The target is a ribosomal protein S18 acetylase RimI-like enzyme from Streptomycetaceae.

Target sequence: MEMRSRLEQANDNAAAFWLGQARVHGWEHIRSAGYTAVRCARDAADAHRVVITRPYGEAGELVAELTELFRTWGTVQLCLEDPYGGLDLARFGREASLQMAVMAREPEDASGLGISDRTAAGLTVDEVRDDEDLAAVERAVVEGFPVAARQPWVRGELLPPGLLTLPGYRAWLGRVDGRPAGGCMTYDDGETVGVYWVATLPEHRSQGIARAAVAEALAAHPGRVTTLVATLLGEPLYRRLGFTEQGVTRWWR

Starting nanobody, numbered sequentially along the chain: QVQLQESGGGLVQAGGSLRLSCAASGTIFEFDMIGWYRQAPGKQREWVAGIFLNGVANYADFVKGRFTISRDNAKNTVFLQMNSLKPEDTAVYYCNRSDPVDDDGDGPWGKGTQVTVSS

Predicted structure:
Amino acid sequence: MEMRSRLEQANDNAAAFWLGQARVHGWEHIRSAGYTAVRCARDAADAHRVVITRPYGEAGELVAELTELFRTWGTVQLCLEDPYGGLDLARFGREASLQMAVMAREPEDASGLGISDRTAAGLTVDEVRDDEDLAAVERAVVEGFPVAARQPWVRGELLPPGLLTLPGYRAWLGRVDGRPAGGCMTYDDGETVGVYWVATLPEHRSQGIARAAVAEALAAHPGRVTTLVATLLGEPLYRRLGFTEQGVTRWWR
Amino acid sequence: QVQLQESGGGLVQAGGSLRLSCAASGTIFEFDMIGWYRQAPGKQREWVAGIFLNGVANYADFVKGRFTISRDNAKNTVFLQMNSLKPEDTAVYYCNRSDPVDDDGDGPWGKGTQVTVSS
Repeated sequence: MEMRSRLEQANDNAAAFWLGQARVHGWEHIRSAGYTAVRCARDAADAHRVVITRPYGEAGELVAELTELFRTWGTVQLCLEDPYGGLDLARFGREASLQMAVMAREPEDASGLGISDRTAAGLTVDEVRDDEDLAAVERAVVEGFPVAARQPWVRGELLPPGLLTLPGYRAWLGRVDGRPAGGCMTYDDGETVGVYWVATLPEHRSQGIARAAVAEALAAHPGRVTTLVATLLGEPLYRRLGFTEQGVTRWWR
Repeated sequence: QVQLQESGGGLVQAGGSLRLSCAASGTIFEFDMIGWYRQAPGKQREWVAGIFLNGVANYADFVKGRFTISRDNAKNTVFLQMNSLKPEDTAVYYCNRSDPVDDDGDGPWGKGTQVTVSS
């Protein structure tokens, strides 16, 4: 019996997270033995996604396979996550970009982790239960990760109604004095809980919103291993919440 | 690590203009925001405007239409053009970097640059 590492669990969770979104959106997708690929958005406003989920023996063979897929899909914008560091897509016109920590948190009590001396007065965090609150999380994601092609925010385009009816998807909305400020999503794949779309609206940064939202999400999944991929600036927050590095993923675009 | 240096403050009469600069050294990542904040004596620091590497900009309601944020990527510098200044705009102005995760937002704040608007 082969035990999956925390790195492999994180990669598998991320692949499943994107696959579920592809099914709700009607995007083309491929699930291969060593990766999942998703053709986000028909007109290439968003990046096509590839999550490498297993070590590859012959990097050149995988590069050739992926390059042919990009040609077939007409891929312009790409986000490929390579947690094994052996792929070289540069000769095919792709840019090696950030290396980000793949992190996991062991089951621990999360109570009280969402509060610091910088937490905004009047901050509340609630689990999303309806389409209005989902739209608010969507706006925080769209405006917090301002890909030019997604501006201005269009309700339902990224996080359509019905997304939270899929098994395993949950979301949290942070508000300051009743106004939406930021949020996050989680995806439970049956083994781990992945944390995604942690975002704070530009006007609400420096108010502890992301910390509070993630802590509430953690508290809602007691006894579970959680996983995520950390931005460089977000990594210190996740370490304070009990996450530890399990590997480093190279982003290609 | 990113280091940020504010400049351009001064004394100006109501209705006047000032241009603040935020010079950055180090790498600014795609979804990092360089934000302008201000703090008047006895008040909390408040966000004024923000701009991302790709030029997307956002403004607080109280300055919308009067202030313009911009960036010069060749100089790695962010500007805040402040027009139609009012006495209530008097404050120390700070720039700071944040990302969408927003780690409580408290990297070290610089000294800021004083803007004083006389009536």

All structures and binding outcomes here are computed predictions, not measurements.

Round 1 changes the binder's Pro100 to Ala in CDR3. With this replacement, the binder is predicted to hold the target about as before. Like proline, alanine rests against the target's Gly144, Phe145 and Ala199 and hydrogen-bonds through its backbone to Thr200, so the ring itself appears dispensable. The starting design remains the template, the best design so far.

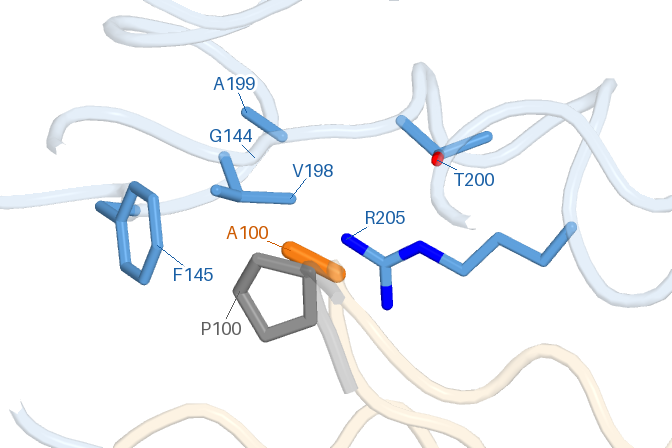
Pro100 to Ala near the target's Phe145, Ala199 and Thr200, with the old side chain gray, the new one orange and target residues blue. Only one of the repeated predictions is pictured each time, with dashes for its possible hydrogen bonds; only those that persist from model to model count as bonds in the text.

Round 2 changes Asn54 to Thr in CDR2. The resulting complex is likely much looser than the template's. Asparagine hydrogen-bonds to the backbone of the target's Pro146, whereas threonine makes no lasting contact. The shorter, branched side chain probably cannot reach that backbone, and the template keeps Asn54.

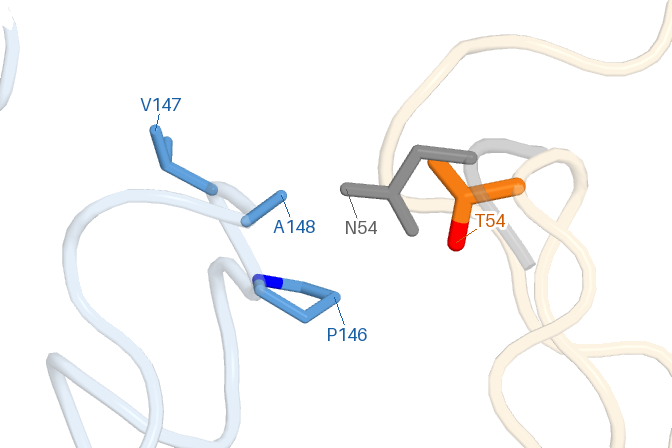
Asn54 to Thr beside the target's Pro146, Val147 and Ala148.

Round 3 combines Phe52 to Tyr in CDR2 with Asp99 to Pro in CDR3. Predicted affinity falls below the template's. Tyrosine stays against the target's Pro146 and adds a hydrogen bond to Arg205, but proline cannot reproduce the aspartate's bond to the target's Thr231. The binder's Asn54 and Ser98 also lose their hydrogen bonds. These losses may outweigh the gain, though the replacements cannot be judged separately. Neither is kept.

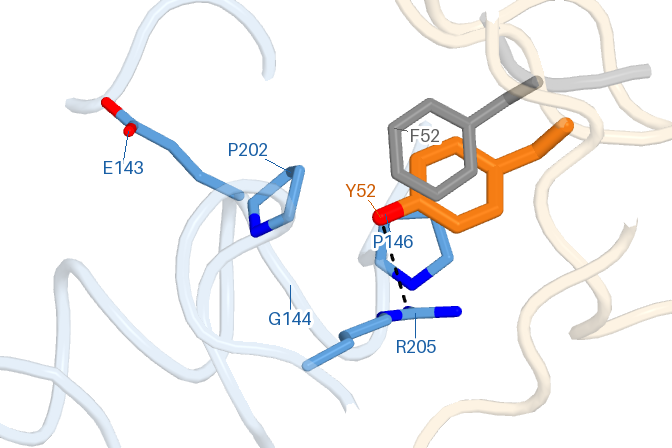
Phe52 to Tyr near the target's Pro146, Pro202 and Arg205.

Round 4 pairs Asp32 to Asn in CDR1 with Val56 to Ala in CDR2. Modelled binding drops sharply. In the template, Asp32 only grazes the target's Leu233, while Val56 lies against Pro146. The variant cannot be placed on the target with confidence, so there are no new contacts to explain the loss. The template stands.

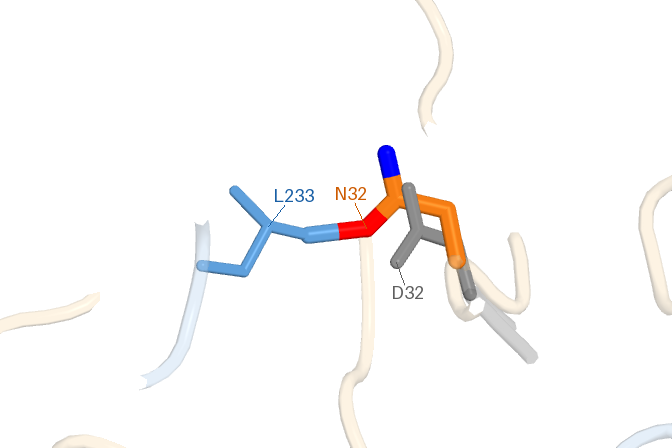
Asp32 to Asn near the target's Leu233.

Round 5 changes Gly107 to Asn in CDR3. The predicted consequence is stronger binding. Neither residue touches the target steadily, although the binder's Phe52 now meets the target's Phe145, and Val56 meets Gln151. Replacing a flexible glycine may steady the loop, but the local contacts do not explain the gain. This variant becomes the template.

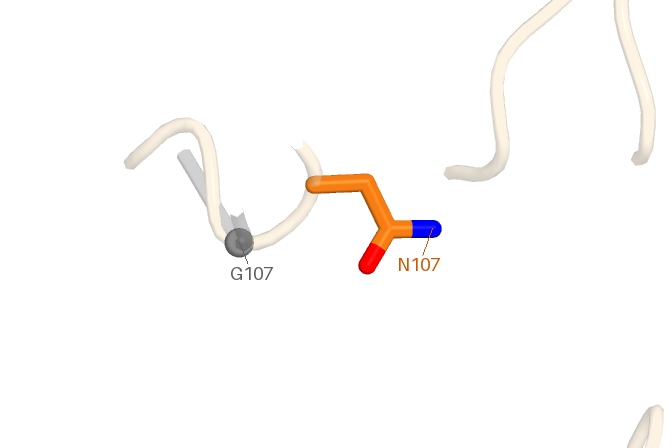
Gly107 to Asn, with no target residue close enough to be drawn.

Round 6 brings Phe29 to Asn in CDR1 and Asp104 to Glu in CDR3. Introducing the pair raises predicted affinity. Position 29 trades contact with the target's Leu232 for Leu98. Asp104 only skirts the target in the template, whereas Glu104 forms salt bridges with the target's Arg211 and Arg240, lies against Leu237 and hydrogen-bonds through its backbone to Arg118. A longer acid plausibly reaches this positive patch more easily here, though the credit belongs to the pair. Both replacements enter the template.

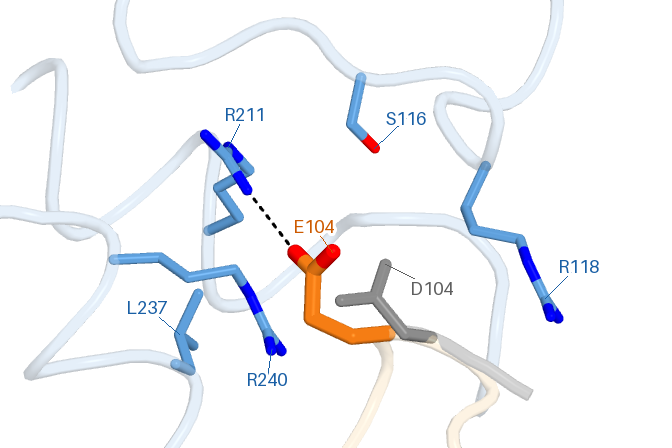
Asp104 to Glu among the target's Arg118, Arg211, Leu237 and Arg240.

Round 7 changes Asp99 to Asn in CDR3. Once this replacement is made, the binder is expected to grip more loosely. Asparagine preserves the contact with the target's Leu233 and the backbone bond to Arg205, but loses the hydrogen bond to Thr231. Proline lost the same bond in round 3, which suggests that a carboxylate is the better partner for this hydroxyl. Asp99 stays.

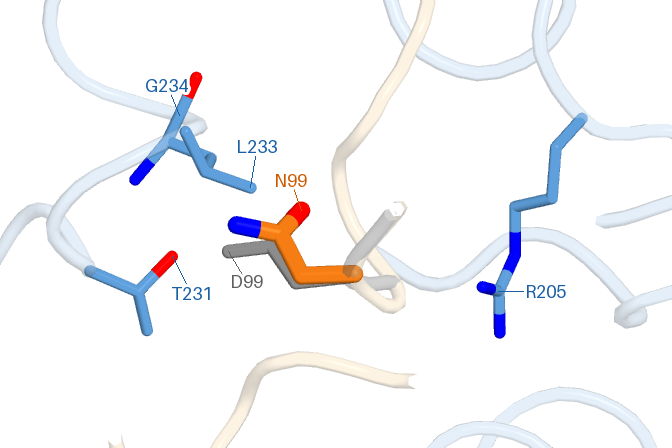
Asp99 to Asn near the target's Arg205, Thr231 and Leu233.

Round 8 changes Asn29 to Leu in CDR1. The complex is likely about as tight as the template's. Leucine touches the target's Leu232 as well as Leu98, while the binder's Phe31 loses contact with the target's Met100. Extra hydrophobic surface here seems to bring no net benefit, and Asn29 is retained.

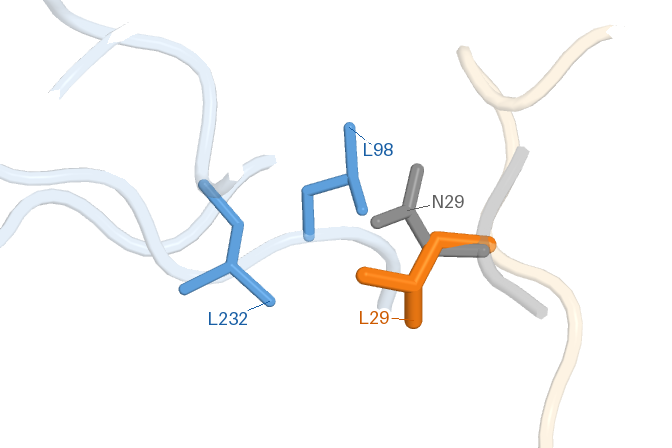
Asn29 to Leu beside the target's Leu98 and Leu232.

Round 9 repeats Asn29 to Leu and adds Glu104 to Asp. Predicted affinity is diminished relative to the template. Leu29 makes the same contacts as in round 8. Asp104 keeps the salt bridges to the target's Arg211 and Arg240 but loses Leu237 and the backbone bond to Arg118. Since Leu29 alone is neutral, the shorter acid probably carries the cost in this setting. Neither replacement is kept.

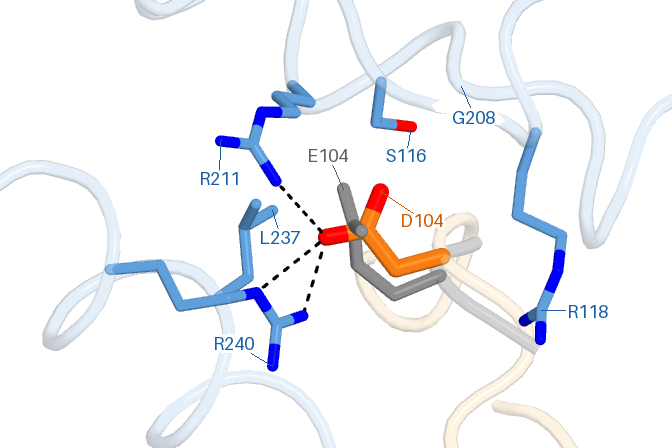
Glu104 to Asp near the target's Arg118, Arg211, Leu237 and Arg240.

Round 10 changes Phe31 to Tyr in CDR1. Computed binding moves neither up nor down appreciably. Phenylalanine nestles among the target's Leu98, Met100, Phe145, Thr231 and Trp251. Tyrosine gives up Met100 and Trp251 but keeps the rest, so either aromatic ring seems to serve this largely hydrophobic patch. The template keeps Phe31.

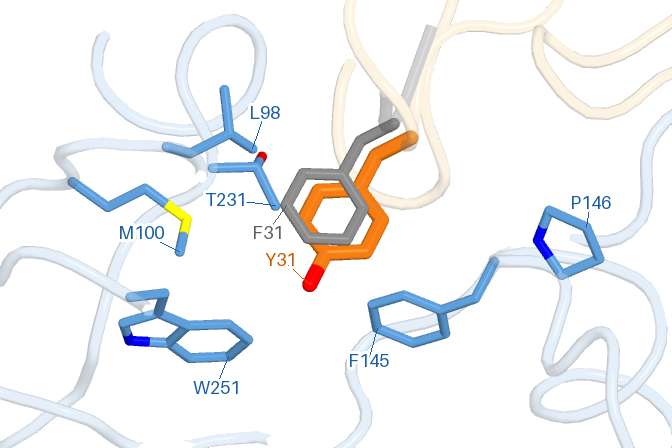
Phe31 to Tyr among the target's Leu98, Met100, Phe145, Thr231 and Trp251.

Round 11 combines Phe31 to Ile with Pro100 to Asn. The predicted result is greatly weakened binding. Isoleucine makes no stable contact with the patch that the ring occupied. Asn100 gains a hydrogen bond to the backbone of the target's Val198, but loses Gly144, Ala199 and the backbone-to-backbone bond with Thr200. Either change could be responsible, and both are discarded.

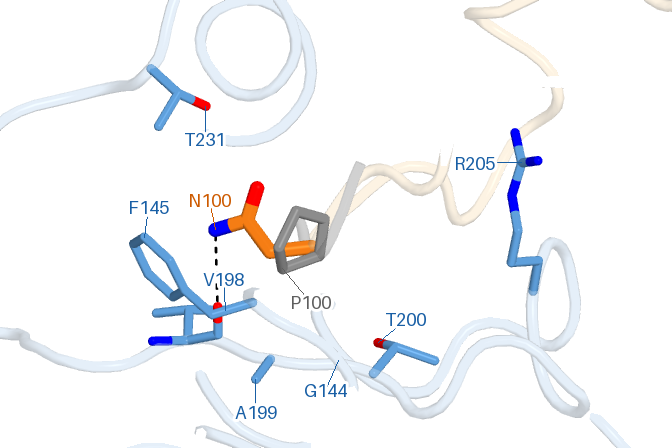
Pro100 to Asn near the target's Gly144, Phe145, Val198, Ala199 and Thr200.

Round 12 pairs Pro100 to Leu with Asp106 to Asn, both in CDR3. Introducing them lowers predicted affinity greatly. Leucine, like asparagine before it, loses the target's Ala199 and the backbone-to-backbone bond with Thr200. Both survive with alanine, hinting that this site has little room. Uncharged Asn106 also forfeits the salt bridge to the target's Arg240, so size alone cannot be blamed. The template is unchanged.

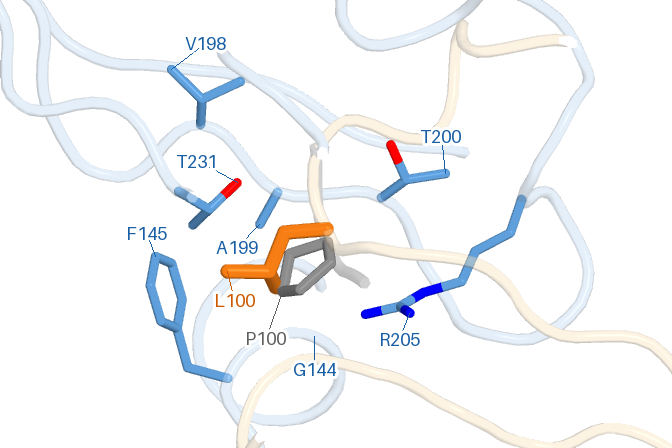
Pro100 to Leu near the target's Gly144, Phe145, Ala199 and Thr200.

Round 13 combines Val101 to Asn with Glu104 to Asp, both in CDR3. With these in place, the binder is predicted to hold the target more tightly. Valine offers only nonpolar contact with the target's Val198, Gly234 and Tyr238. Asparagine, similar in size, hydrogen-bonds to the Val198 backbone and to Thr231 and Tyr238, apparently satisfying polar groups that valine cannot. Asp104 now keeps all the glutamate's contacts, so the best acid length seems to depend on the surrounding loop. Asn101 is the likelier source of the gain, though it is not tested alone. Both enter the template.

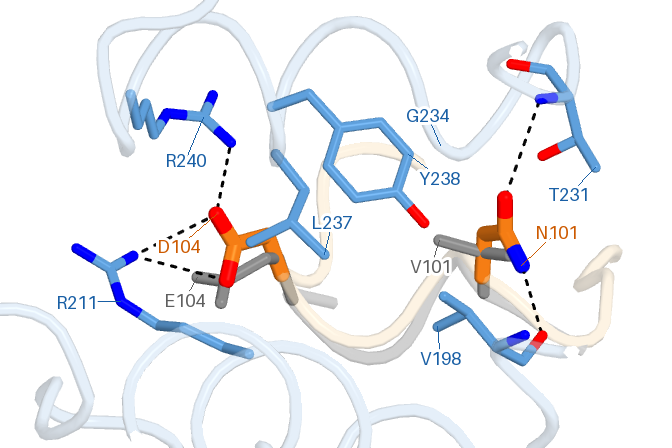
Val101 to Asn and Glu104 to Asp near the target's Val198, Arg211, Thr231, Tyr238 and Arg240.

Round 14 brings Asp102 to Pro and Asn107 to Leu, both in CDR3. The complex is likely far looser than the template's. Position 102 leaves the target's Leu233 for Val198, Gly234, Leu237 and Tyr238, near where Asn101 sits in the template, while position 107 brushes Leu233 either way. The pose shifts, and the binder's Asn29 and Glu30 lose the target's Leu98. Proline may reshape the loop, but its effect is not isolated. Neither replacement is kept.

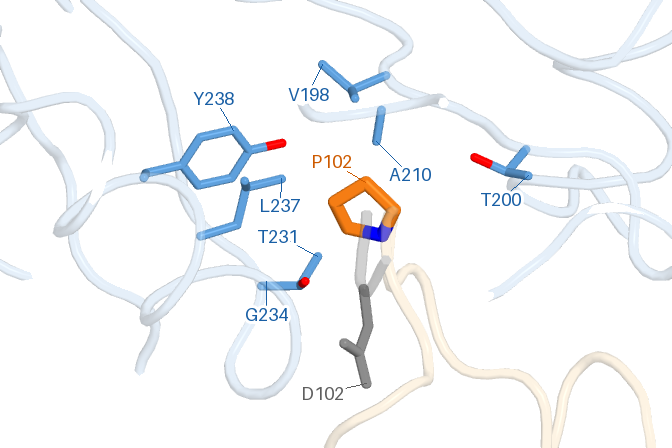
Asp102 to Pro near the target's Val198, Gly234, Leu237 and Tyr238.

Round 15 changes Asn101 to Asp. Predicted affinity falls far below the template's. The binder adopts a different pose, with Asp101 abandoning the target's Val198, Thr231 and Tyr238 for salt bridges with Arg118 and Arg211. The original pocket accepts neutral valine and asparagine, but probably disfavors an enclosed charge that cannot donate hydrogen bonds. Asn101 stays.

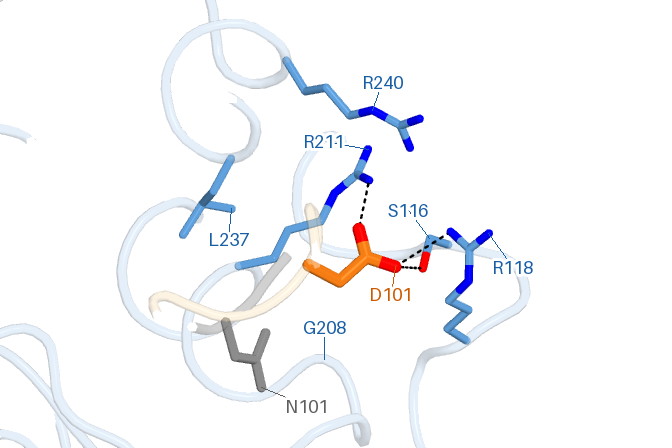
Asn101 to Asp near the target's Arg118, Arg211 and Arg240, with the old binder laid onto the new pose.

The best design is the template from round 13, carrying Phe29 to Asn, Val101 to Asn and Gly107 to Asn, with position 104 back at aspartate. Its interface is modelled confidently, and it is predicted to bind far better than the starting nanobody.

Final sequence: QVQLQESGGGLVQAGGSLRLSCAASGTINEFDMIGWYRQAPGKQREWVAGIFLNGVANYADFVKGRFTISRDNAKNTVFLQMNSLKPEDTAVYYCNRSDPNDDDGDNPWGKGTQVTVSS

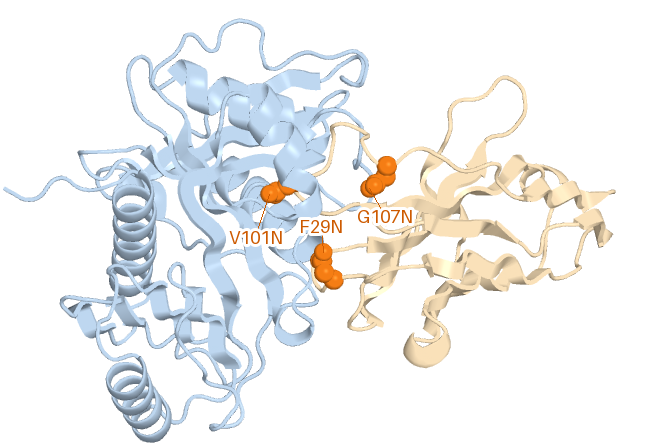
The whole final complex, with the target pale blue, the binder pale orange and side chains that differ from the start as orange spheres.

Against this target, the predictions favor a CDR3 with aspartate at 99 to engage the target's Thr231, compact proline or alanine at 100 against Thr200, and neutral asparagine at 101 to bond with Val198, Thr231 and Tyr238. They favor acids at binder positions 104 and 106, facing the target's arginines, and asparagine over glycine at 107, for reasons that remain unclear. Outside CDR3, they favor an aromatic ring at 31 for the hydrophobic patch around the target's Phe145, and asparagine at 54 to reach the Pro146 backbone. Binder position 29 accepts either asparagine or leucine.

The clearest things to avoid are threonine at 54, removing the charge at 99 and adding one at 101. Larger side chains at 100, isoleucine at 31 and proline at 99 or 102 are also suspect, although each is tested only alongside another replacement.